# An antibody Fv against LpqH

The starting design was an antibody Fv modelled against lipoprotein LpqH of Mycobacterium tuberculosis, which it met mainly through its heavy chain.

Target: MDSGPKVVIDGKDQNVTGSVVCTTAAGNVNIAIGGAATGIAAVLTDGNPPEVKSVGLGNVNGVTLGYTSGTGQGNASATKDGSHYKITGTATGVDMANPMSPVNKSFEIEVTCSTKLAAALEHHHHHH

Starting design: VH: QVQLVQSGAEVRKPGASVTVSCKTSGYTFTHYDLVWVRQAPGQGLEWMGVIMLFMDLTYFAQKFKGRVTLTRDTSTSTVFMELSSLRSDDTAIYYCARLVWLIFGDGSASYLDFWGQGTLVTVSS VL: DIVMTQSPLSLPVTPGEAASISCRSSQSLLLSDGNSALDWYLQKPGQSPQLLIYLASKRFTGVPHRFSGSGSGTEFTLKISRVEAEDVGVYYCMQSRNDHTFGQGTKVEIK

Here is the predicted structure of the unmutated complex.
């Protein structure tokens, strides 16, 4: 099924399958991809364009990769089209066997939030 | 301006523990990591480990694993180094230093741009 | 661990004379961008170490231009074009490709 989430790291498709869960809380959109075992998640502001607060990419070939805004490491940006999100940037990773040589990896995430979540987000905006 | 100010000299007996503090100022505490380096009398420099403040982790040279603990107090912008089970060959000047990363796709380089004044720890019976 | 070997270990100089210090690593310090993960530090008598050069050749802010670094991979050189009295002390190279390791130090002193 090729309608699922897309996660690309250093140009390599990670072939992630499984559910996409999007929730809204405290002015943020929280996106979880492929369940807790993948460790793949993003936190965005709920504006347009969204601002990226954090991205977790899980463990990739022994390297735990992530981005957190305000740390001076990496970068990220996001676009939103309806319930469709695209997040791109550079994540920083640490291999716990050799933490003194962190790495940067490019990444791209494309996801579509569920119809129920998308409808809830659209309904909220229309009431204002 | 960036400053790292360490606590004063310590004297200990073998088998004791010691804690050295490193108070930082002039920059955002969690944006840079800190390393600890020691220098025995008349000897060269020896890296002990790192506290990664933005990653919230610690990592030590194998020689010191199990004897060194690095902790932080973010409210005072201070890092603490505790060395336990002291031996006479732990007599040294202990330095904290600010670490700057240069991170690439295949790894990184780093440099130590600001150093504390050093803390003499003397271990004698 | 990556072993760093400095030579000479002692370097007496006359003020105004050039000085050259070499540093060799047991493994390549090269990164994919062509830089090498090699620093130079000076420890003046009674002081903490201070950064002079990073990435083998880049002078840190405020370091006089008489200090220059060169080399790549496994062999590196620090040069002082005209040694001044305040340049006395022990010079260390350090690799940062992984766990930090320092060279043994080169003591520069006025003869």
């Amino acid at each position: 099924m090729d309608s699922g989430p897309k996660v690309v790291i250093d140009g390599k498709d990670q072939n992630v399958t499984g559910s996409v869960v999007c929730t809204t809380a405290a002015g943020n959109v929280n996106i979880a991809i492929g369940g807790a075992a993948t460790g793949i998640a993003a936190v965005l502001t709920d504006g347009n364009p969204p601002e990226v607060k954090s991205v977790g990419l899980g463990n990739v070939n022994g390297v735990t990769l992530g981005y957190t805004s305000g740390t001076g490491q990496g970068n990220a940006s996001a676009t939103k089209d309806g319930s469709h999100y695209k997040i791109t940037g550079t994540a920083t990773g640490v291999d716990m066997a050799n933490p003194m040589s962190p790495v940067n990896k490019s990444f791209e995430i494309e996801v579509t939030c569920s119809t129920k979540l998308a409808a809830a987000l659209e309904h909220h905006h229309h009431h204002h | 301006q960036v400053q790292l100010v360490q606590s004063g000299a310590e004297v200990r007996k073998p088998g004791a523990s010691v804690t050295v503090s490193c108070k930082t100022s002039g920059y955002t505490f969690t944006h840079y990591d800190l390393v600890w380096v020691r220098q025995a009398p008349g000897q060269g420099l020896e890296w002990m480990g790192v506290i990664m403040l933005f990653m919230d982790l610690t990592y030590f040279a194998q020689k010191f694993k199990g004897r060194v603990t690095l902790t932080r107090d973010t409210s005072t912008s201070t890092v603490f180094m505790e060395l336990s089970s002291l031996r006479s060959d732990d007599t040294a000047i202990y330095y904290c230093a600010r670490l700057v990363w240069l991170i690439f796709g295949d790894g990184s380089a780093s440099y130590l741009d600001f150093w504390g004044q050093g803390t003499l720890v003397t271990v004698s019976s | 661990d990556i072993v760093m070997t400095q030579s000479p270990l002692s370097l007496p100089v006359t003020p105004g004379e050039a000085a050259s210090i070499s540093c060799r690593s047991s493994q390549s310090l090269l990164l994919s961008d062509g830089n090498s993960a090699l620093d130079w530090y000076l420890q003046k008598p009674g002081q903490s170490p201070q950064l002079l050069i990073y990435l083998a050749s880049k002078r840190f802010t405020g370091v006089p231009h008489r200090f220059s670094g060169s080399g790549s991979g496994t062999e590196f050189t620090l040069k002082i074009s005209r040694v001044e009295a305040e340049d006395v002390g022990v010079y260390y190279c350090m690799q940062s490709r992984n766990d930090h390791t320092f060279g043994q130090g080169t003591k520069v002193e006025i003869k």

The interfaces were model-generated, and their effects on binding were predicted rather than measured. Numbering runs sequentially along each chain. Binder residues are marked HC (heavy chain) or LC (light chain), and unmarked residues belong to the target.

HC Trp47, HC Val50, HC Tyr59, HC Trp101 and LC His100 gathered around Met100 in a target loop. CDR-H2 also reached Val94 and Met96, CDR-H3 ran along Ser101 to Asn104, and HC His31 met Gly70 and Thr71.

## Around the Met100 loop

The first variant combined HC Y59W, HC G105I and LC D99I. HC Tyr59 had packed on Pro99 and Met100, while HC Gly105 and LC Asp99 only grazed the target. For this combination, predicted binding was lower. HC Trp59 traded Met100 for Ala97, and HC Ser108 lost Ser101. The larger ring may have fitted the loop less well.

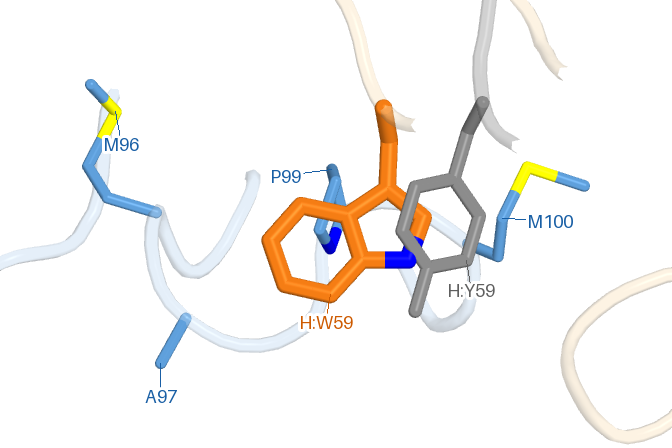
HC Y59W near Pro99 and Met100, with the old side chain gray, the new one orange and target residues blue. Here and below, any dashes link polar atoms that lie close in one sampled model; the description keeps to bonds found in a majority of the models.

Next came HC Y59R, HC F104T and HC S108P. Besides HC Tyr59, these replaced residues whose backbones hydrogen-bonded to Asn104 and Ser101, respectively. According to the structural model, they sharply decreased binding. No reliable pose emerged, though proline, which restricts the backbone and lacks an amide hydrogen, could have disturbed CDR-H3.

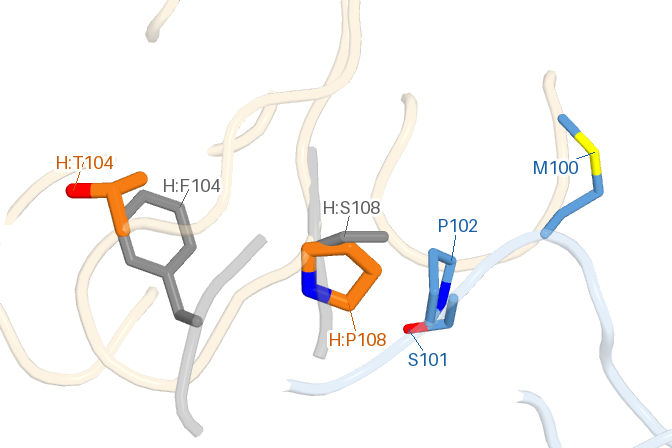
HC S108P and HC F104T, overlaid on the earlier pose beside Met100, Ser101 and Pro102.

## CDR-H2 and the target's strands

HC M55F and HC L57I replaced residues resting on Val94 and Met96, respectively. With both introduced, predicted affinity rose, and they were carried forward. HC Phe55 spanned Thr64, Thr92 and Val94, while HC Ile57 covered Val94 and Met96. Broader nonpolar coverage of the strands probably outweighed the hydrogen bonds lost from CDR-H3.

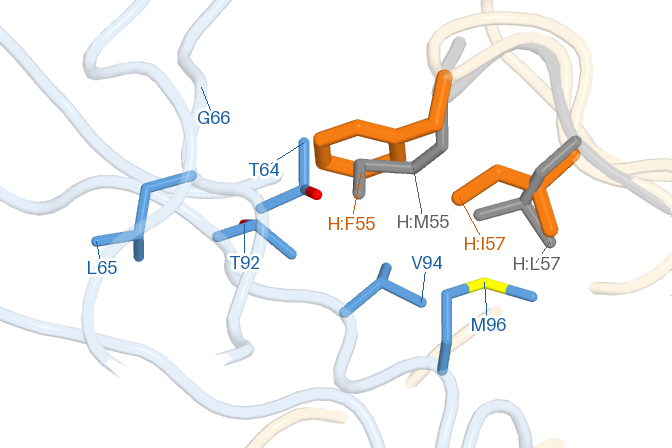
HC M55F and HC L57I near Thr64, Thr92, Val94 and Met96, with the old binder overlaid on the new pose.

HC F54Y, HC I103V and HC G105K followed. HC Phe54 had lain on Gly66 and Thr68, HC Ile103 on Gln73, Thr92 and Pro102 to Asn104, and HC Gly105 had bonded to Asn104 backbone to backbone. In silico, the trio lowered affinity greatly. HC Tyr54 only brushed Thr68, HC Val103 missed Gln73, and HC Lys105 made no lasting contact. Several small losses may have added up.

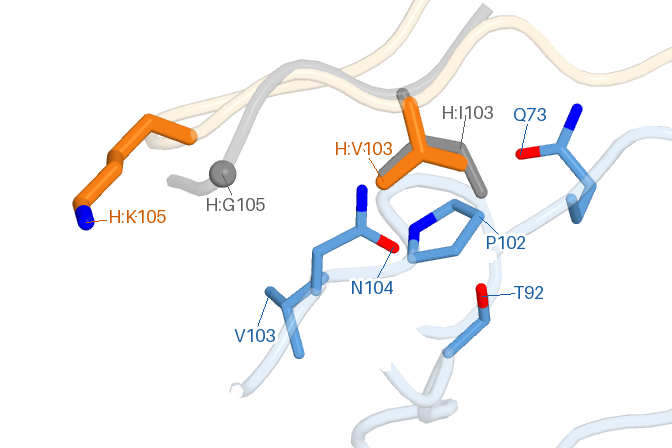
HC I103V and HC G105K beside Gln73, Thr92 and Pro102 to Asn104.

HC F54L and HC G105N revisited two of those sites, joined by HC L99D at a residue just reaching Met100. When they entered the best design so far, predicted binding was greatly weakened. The complex could not be modelled with confidence. One possible cause was a poorly solvated charge at the base of CDR-H3.

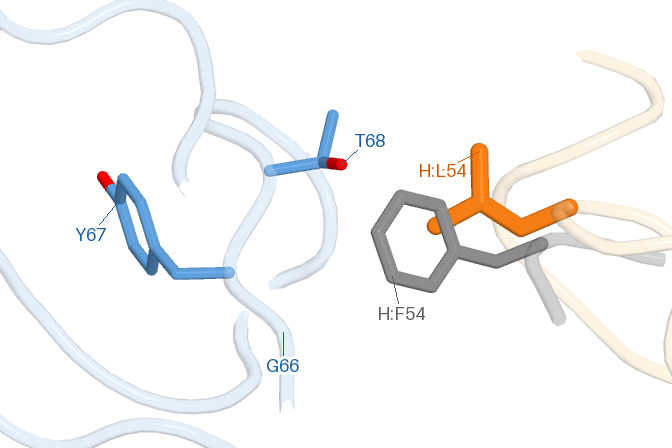
HC F54L, overlaid on the earlier pose near Gly66, Tyr67 and Thr68.

The next variant carried HC M52F, HC G105E and LC R97L. HC Met52 had packed on Val94 and Pro99, and backbone hydrogen bonds had tied HC Gly105 to Asn104 and LC Arg97 to Ser101. For this set, computed binding was higher, so all three were kept. HC Phe52 retained both partners and HC Ile57 shifted from Val94 to Thr64, but both backbone bonds disappeared. A rigid ring may have filled the space better, though the contacts did not clearly explain the gain.

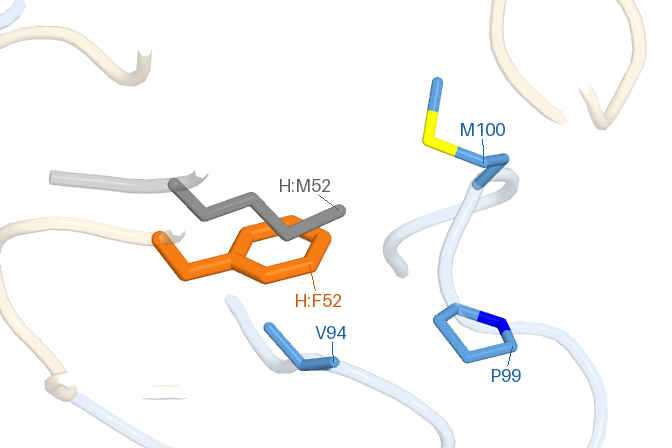
HC M52F among Val94, Pro99 and Met100.

HC F55Y, HC I103V and LC L97F came next. HC Phe55 now covered Thr64 to Gly66 and Val94, HC Ile103 touched Thr92 and Pro102 to Asn104, and LC Leu97 skimmed Met100 and Ser101. According to the model, the mutations decreased binding steeply. HC Tyr55 hydrogen-bonded to the Gly66 backbone but left Leu65 and Val94, and HC Val103 lost Thr92. New backbone bonds from HC Val103 to Asn104 and LC Phe97 to Ser101 apparently could not replace that packing.

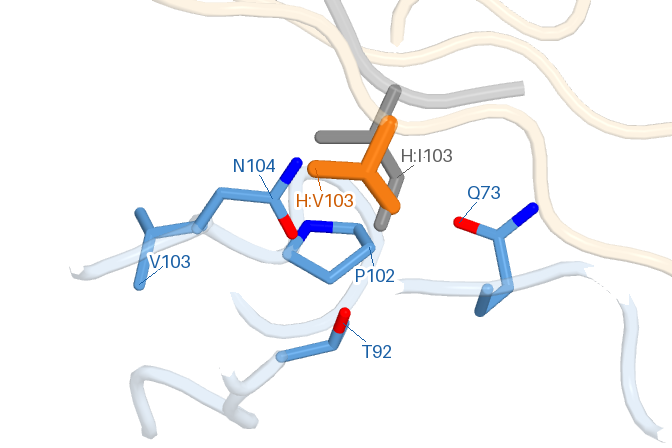
HC I103V near Gln73, Thr92 and Pro102 to Asn104.

## The Gly70 loop and neighboring contacts

HC H31S was paired with the reversion HC F52M. HC His31 had hydrogen-bonded to the Ser69 backbone and packed on Gly70 and Thr71, while HC Phe52 lay on Val94 and Pro99. With the pair introduced, predicted affinity fell a long way. HC Ser31 kept only Thr71, probably being too short to reach further. HC Met52 kept its partners, but losing the ring may also have mattered.

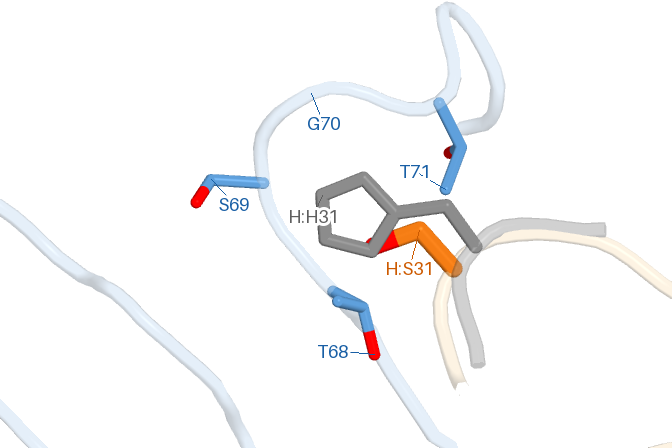
HC H31S beside Thr68, Ser69, Gly70 and Thr71.

HC H31Q, HC I103F and HC G107N altered the same histidine, the isoleucine along Pro102 to Asn104, and a glycine at the edge of Ser101. In silico, they lowered affinity. HC Gln31 preserved the histidine's contacts, HC Phe103 added Gln73, and HC Asn107 made no stable contact. These changes offered little explanation for the decline.

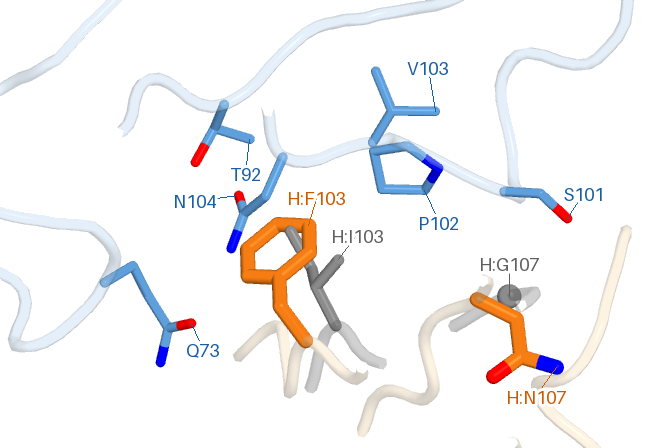
HC I103F and HC G107N near Gln73, Thr92 and Ser101 to Asn104.

## Across the strands and the Pro99 region

HC F55V replaced the ring over Thr64 to Gly66 and Val94. It came with LC D99L and LC H100Y, at residues that grazed and packed on Met100, respectively. When these were added to the best design so far, predicted binding was much weakened. There was no dependable pose to inspect, but valine was plausibly too small to cover the strands.

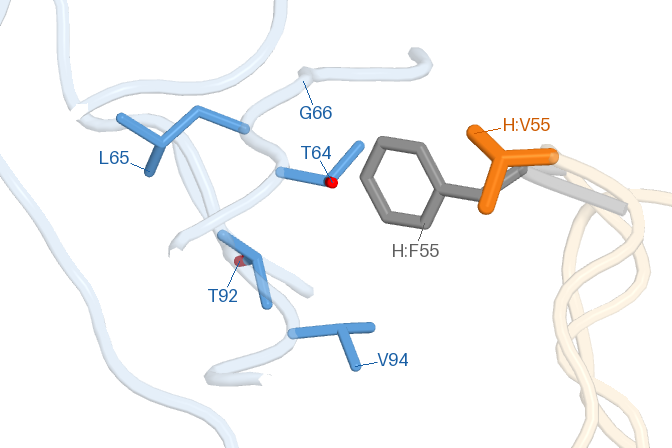
HC F55V, overlaid on the earlier pose near Thr64 to Gly66, Thr92 and Val94.

HC F54R, HC L99I and LC K58N followed. HC Phe54 had touched only Thr68, and the other two had no regular target contact. For this variant, predicted binding was higher, and it became the best design so far. HC Arg54 lay along Gly66 to Thr68, hydrogen-bonding to the Gly66 and Tyr67 backbones and to Thr68. HC Ile99 only grazed Met100, and LC Asn58 stayed clear. Arginine's reach and hydrogen-bond donors were the likeliest source of the gain, although it was not tested alone.

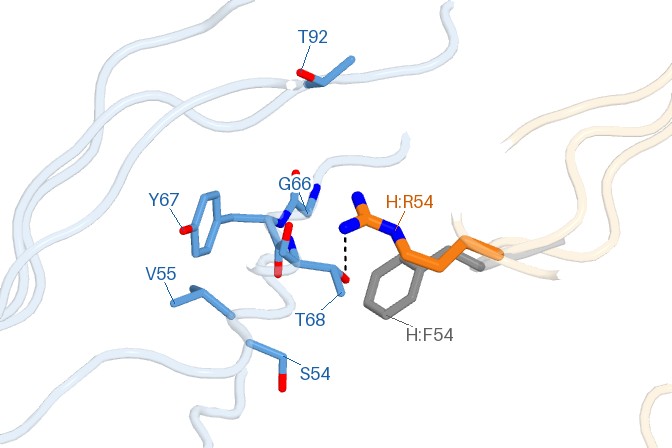
HC F54R near Gly66, Tyr67, Thr68 and Thr92.

HC F52Q, HC I57R and HC Y59H replaced residues that together covered Thr64, Val94, Met96, Pro99 and Met100. According to the model, this decreased binding severely. No convincing pose was found, perhaps because polar side chains now faced a largely nonpolar surface.

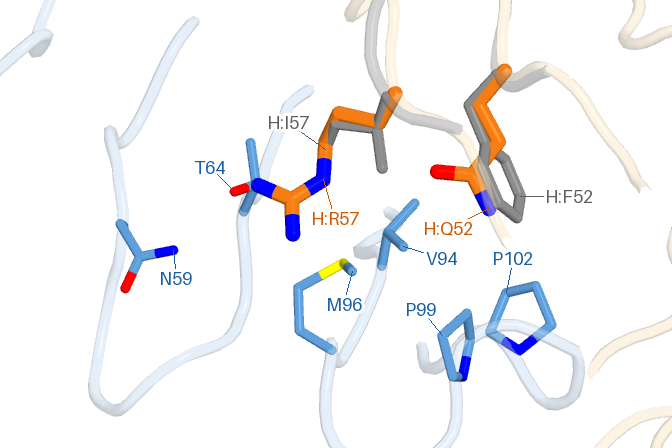
HC F52Q and HC I57R, overlaid on the earlier pose near Thr64, Val94, Met96 and Pro99.

HC R54K, HC I103L and HC G107D changed the arginine bonded along Gly66 to Thr68, the isoleucine on Pro102 to Asn104, and the glycine near Ser101. With them introduced, computed affinity fell. HC Lys54 lost the hydrogen bonds, HC Leu103 exchanged Val103 for Thr92, and HC Asp107 remained peripheral. Lysine kept the charge, suggesting that arginine's flat guanidinium group mattered more than charge alone.

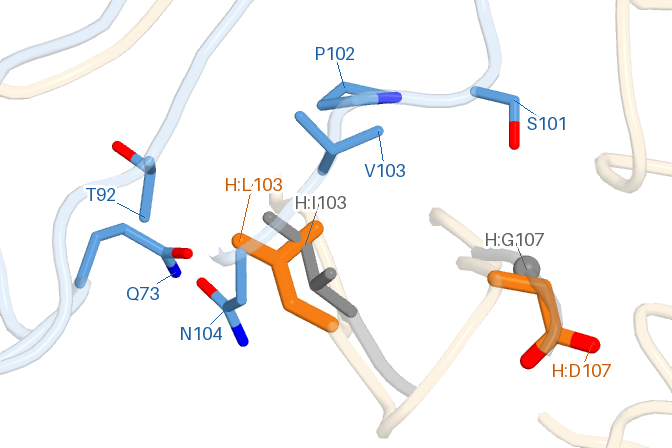
HC I103L and HC G107D near Gln73, Thr92 and Ser101 to Asn104.

HC F52L, HC Y59F and LC D99K altered the rings on Val94, Pro99 and Met100, and the aspartate fringing Met100. In silico, they lowered affinity by a wide margin. HC Leu52 lost Pro99, while the other two kept their contacts. HC Arg54 also lost its hydrogen bond to Thr68, and HC Ile57 left Thr64, so the smaller leucine may have let CDR-H2 shift.

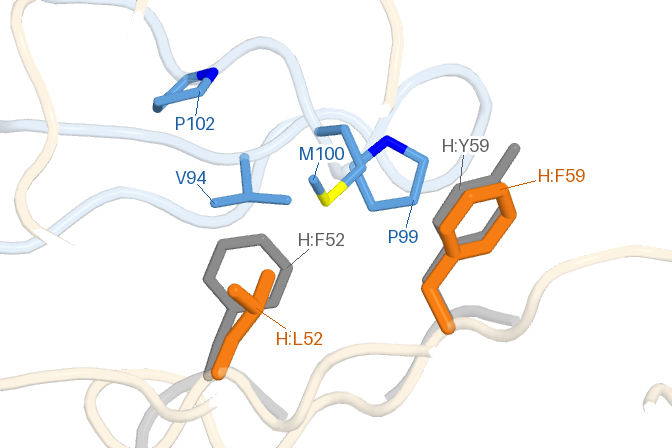
HC Y59F and HC F52L near Val94, Pro99, Met100 and Pro102.

## The interface as a whole

The best design overall carried HC M52F, F54R, M55F, L57I, L99I and G105E, with LC K58N and R97L. It was predicted to bind far better than the start, through a confidently modelled interface.

Final design: VH: QVQLVQSGAEVRKPGASVTVSCKTSGYTFTHYDLVWVRQAPGQGLEWMGVIFLRFDITYFAQKFKGRVTLTRDTSTSTVFMELSSLRSDDTAIYYCARIVWLIFEDGSASYLDFWGQGTLVTVSS VL: DIVMTQSPLSLPVTPGEAASISCRSSQSLLLSDGNSALDWYLQKPGQSPQLLIYLASNRFTGVPHRFSGSGSGTEFTLKISRVEAEDVGVYYCMQSLNDHTFGQGTKVEIK

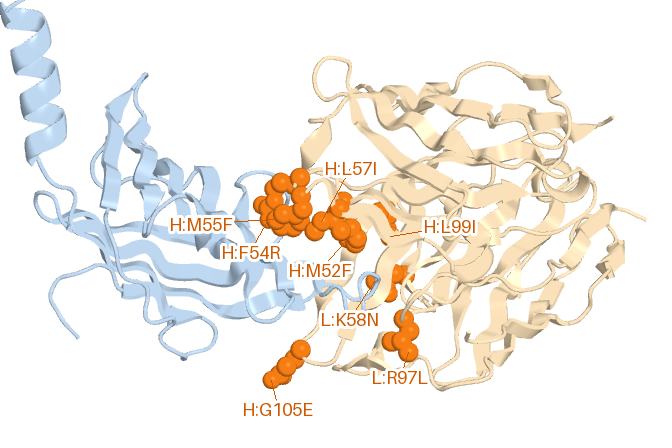
The final complex, with the target pale blue, the binder pale orange and side chains changed from the start as orange spheres.

Because mutations came in groups, the preferences at single positions remain inferences. The predictions favored nonpolar coverage of Thr64, Val94, Met96 and Pro99 by HC Phe52, HC Phe55 and HC Ile57, with HC Arg54 donating hydrogen bonds along Gly66 to Thr68. They also favored keeping HC His31 at the Gly70 loop, HC Ile103 along Pro102 to Asn104, and the largely aromatic enclosure of Met100, including HC Tyr59. They argued against shrinking the rings at HC 52 and 55, placing polar groups on the nonpolar patch, or giving up its packing for an isolated hydrogen bond.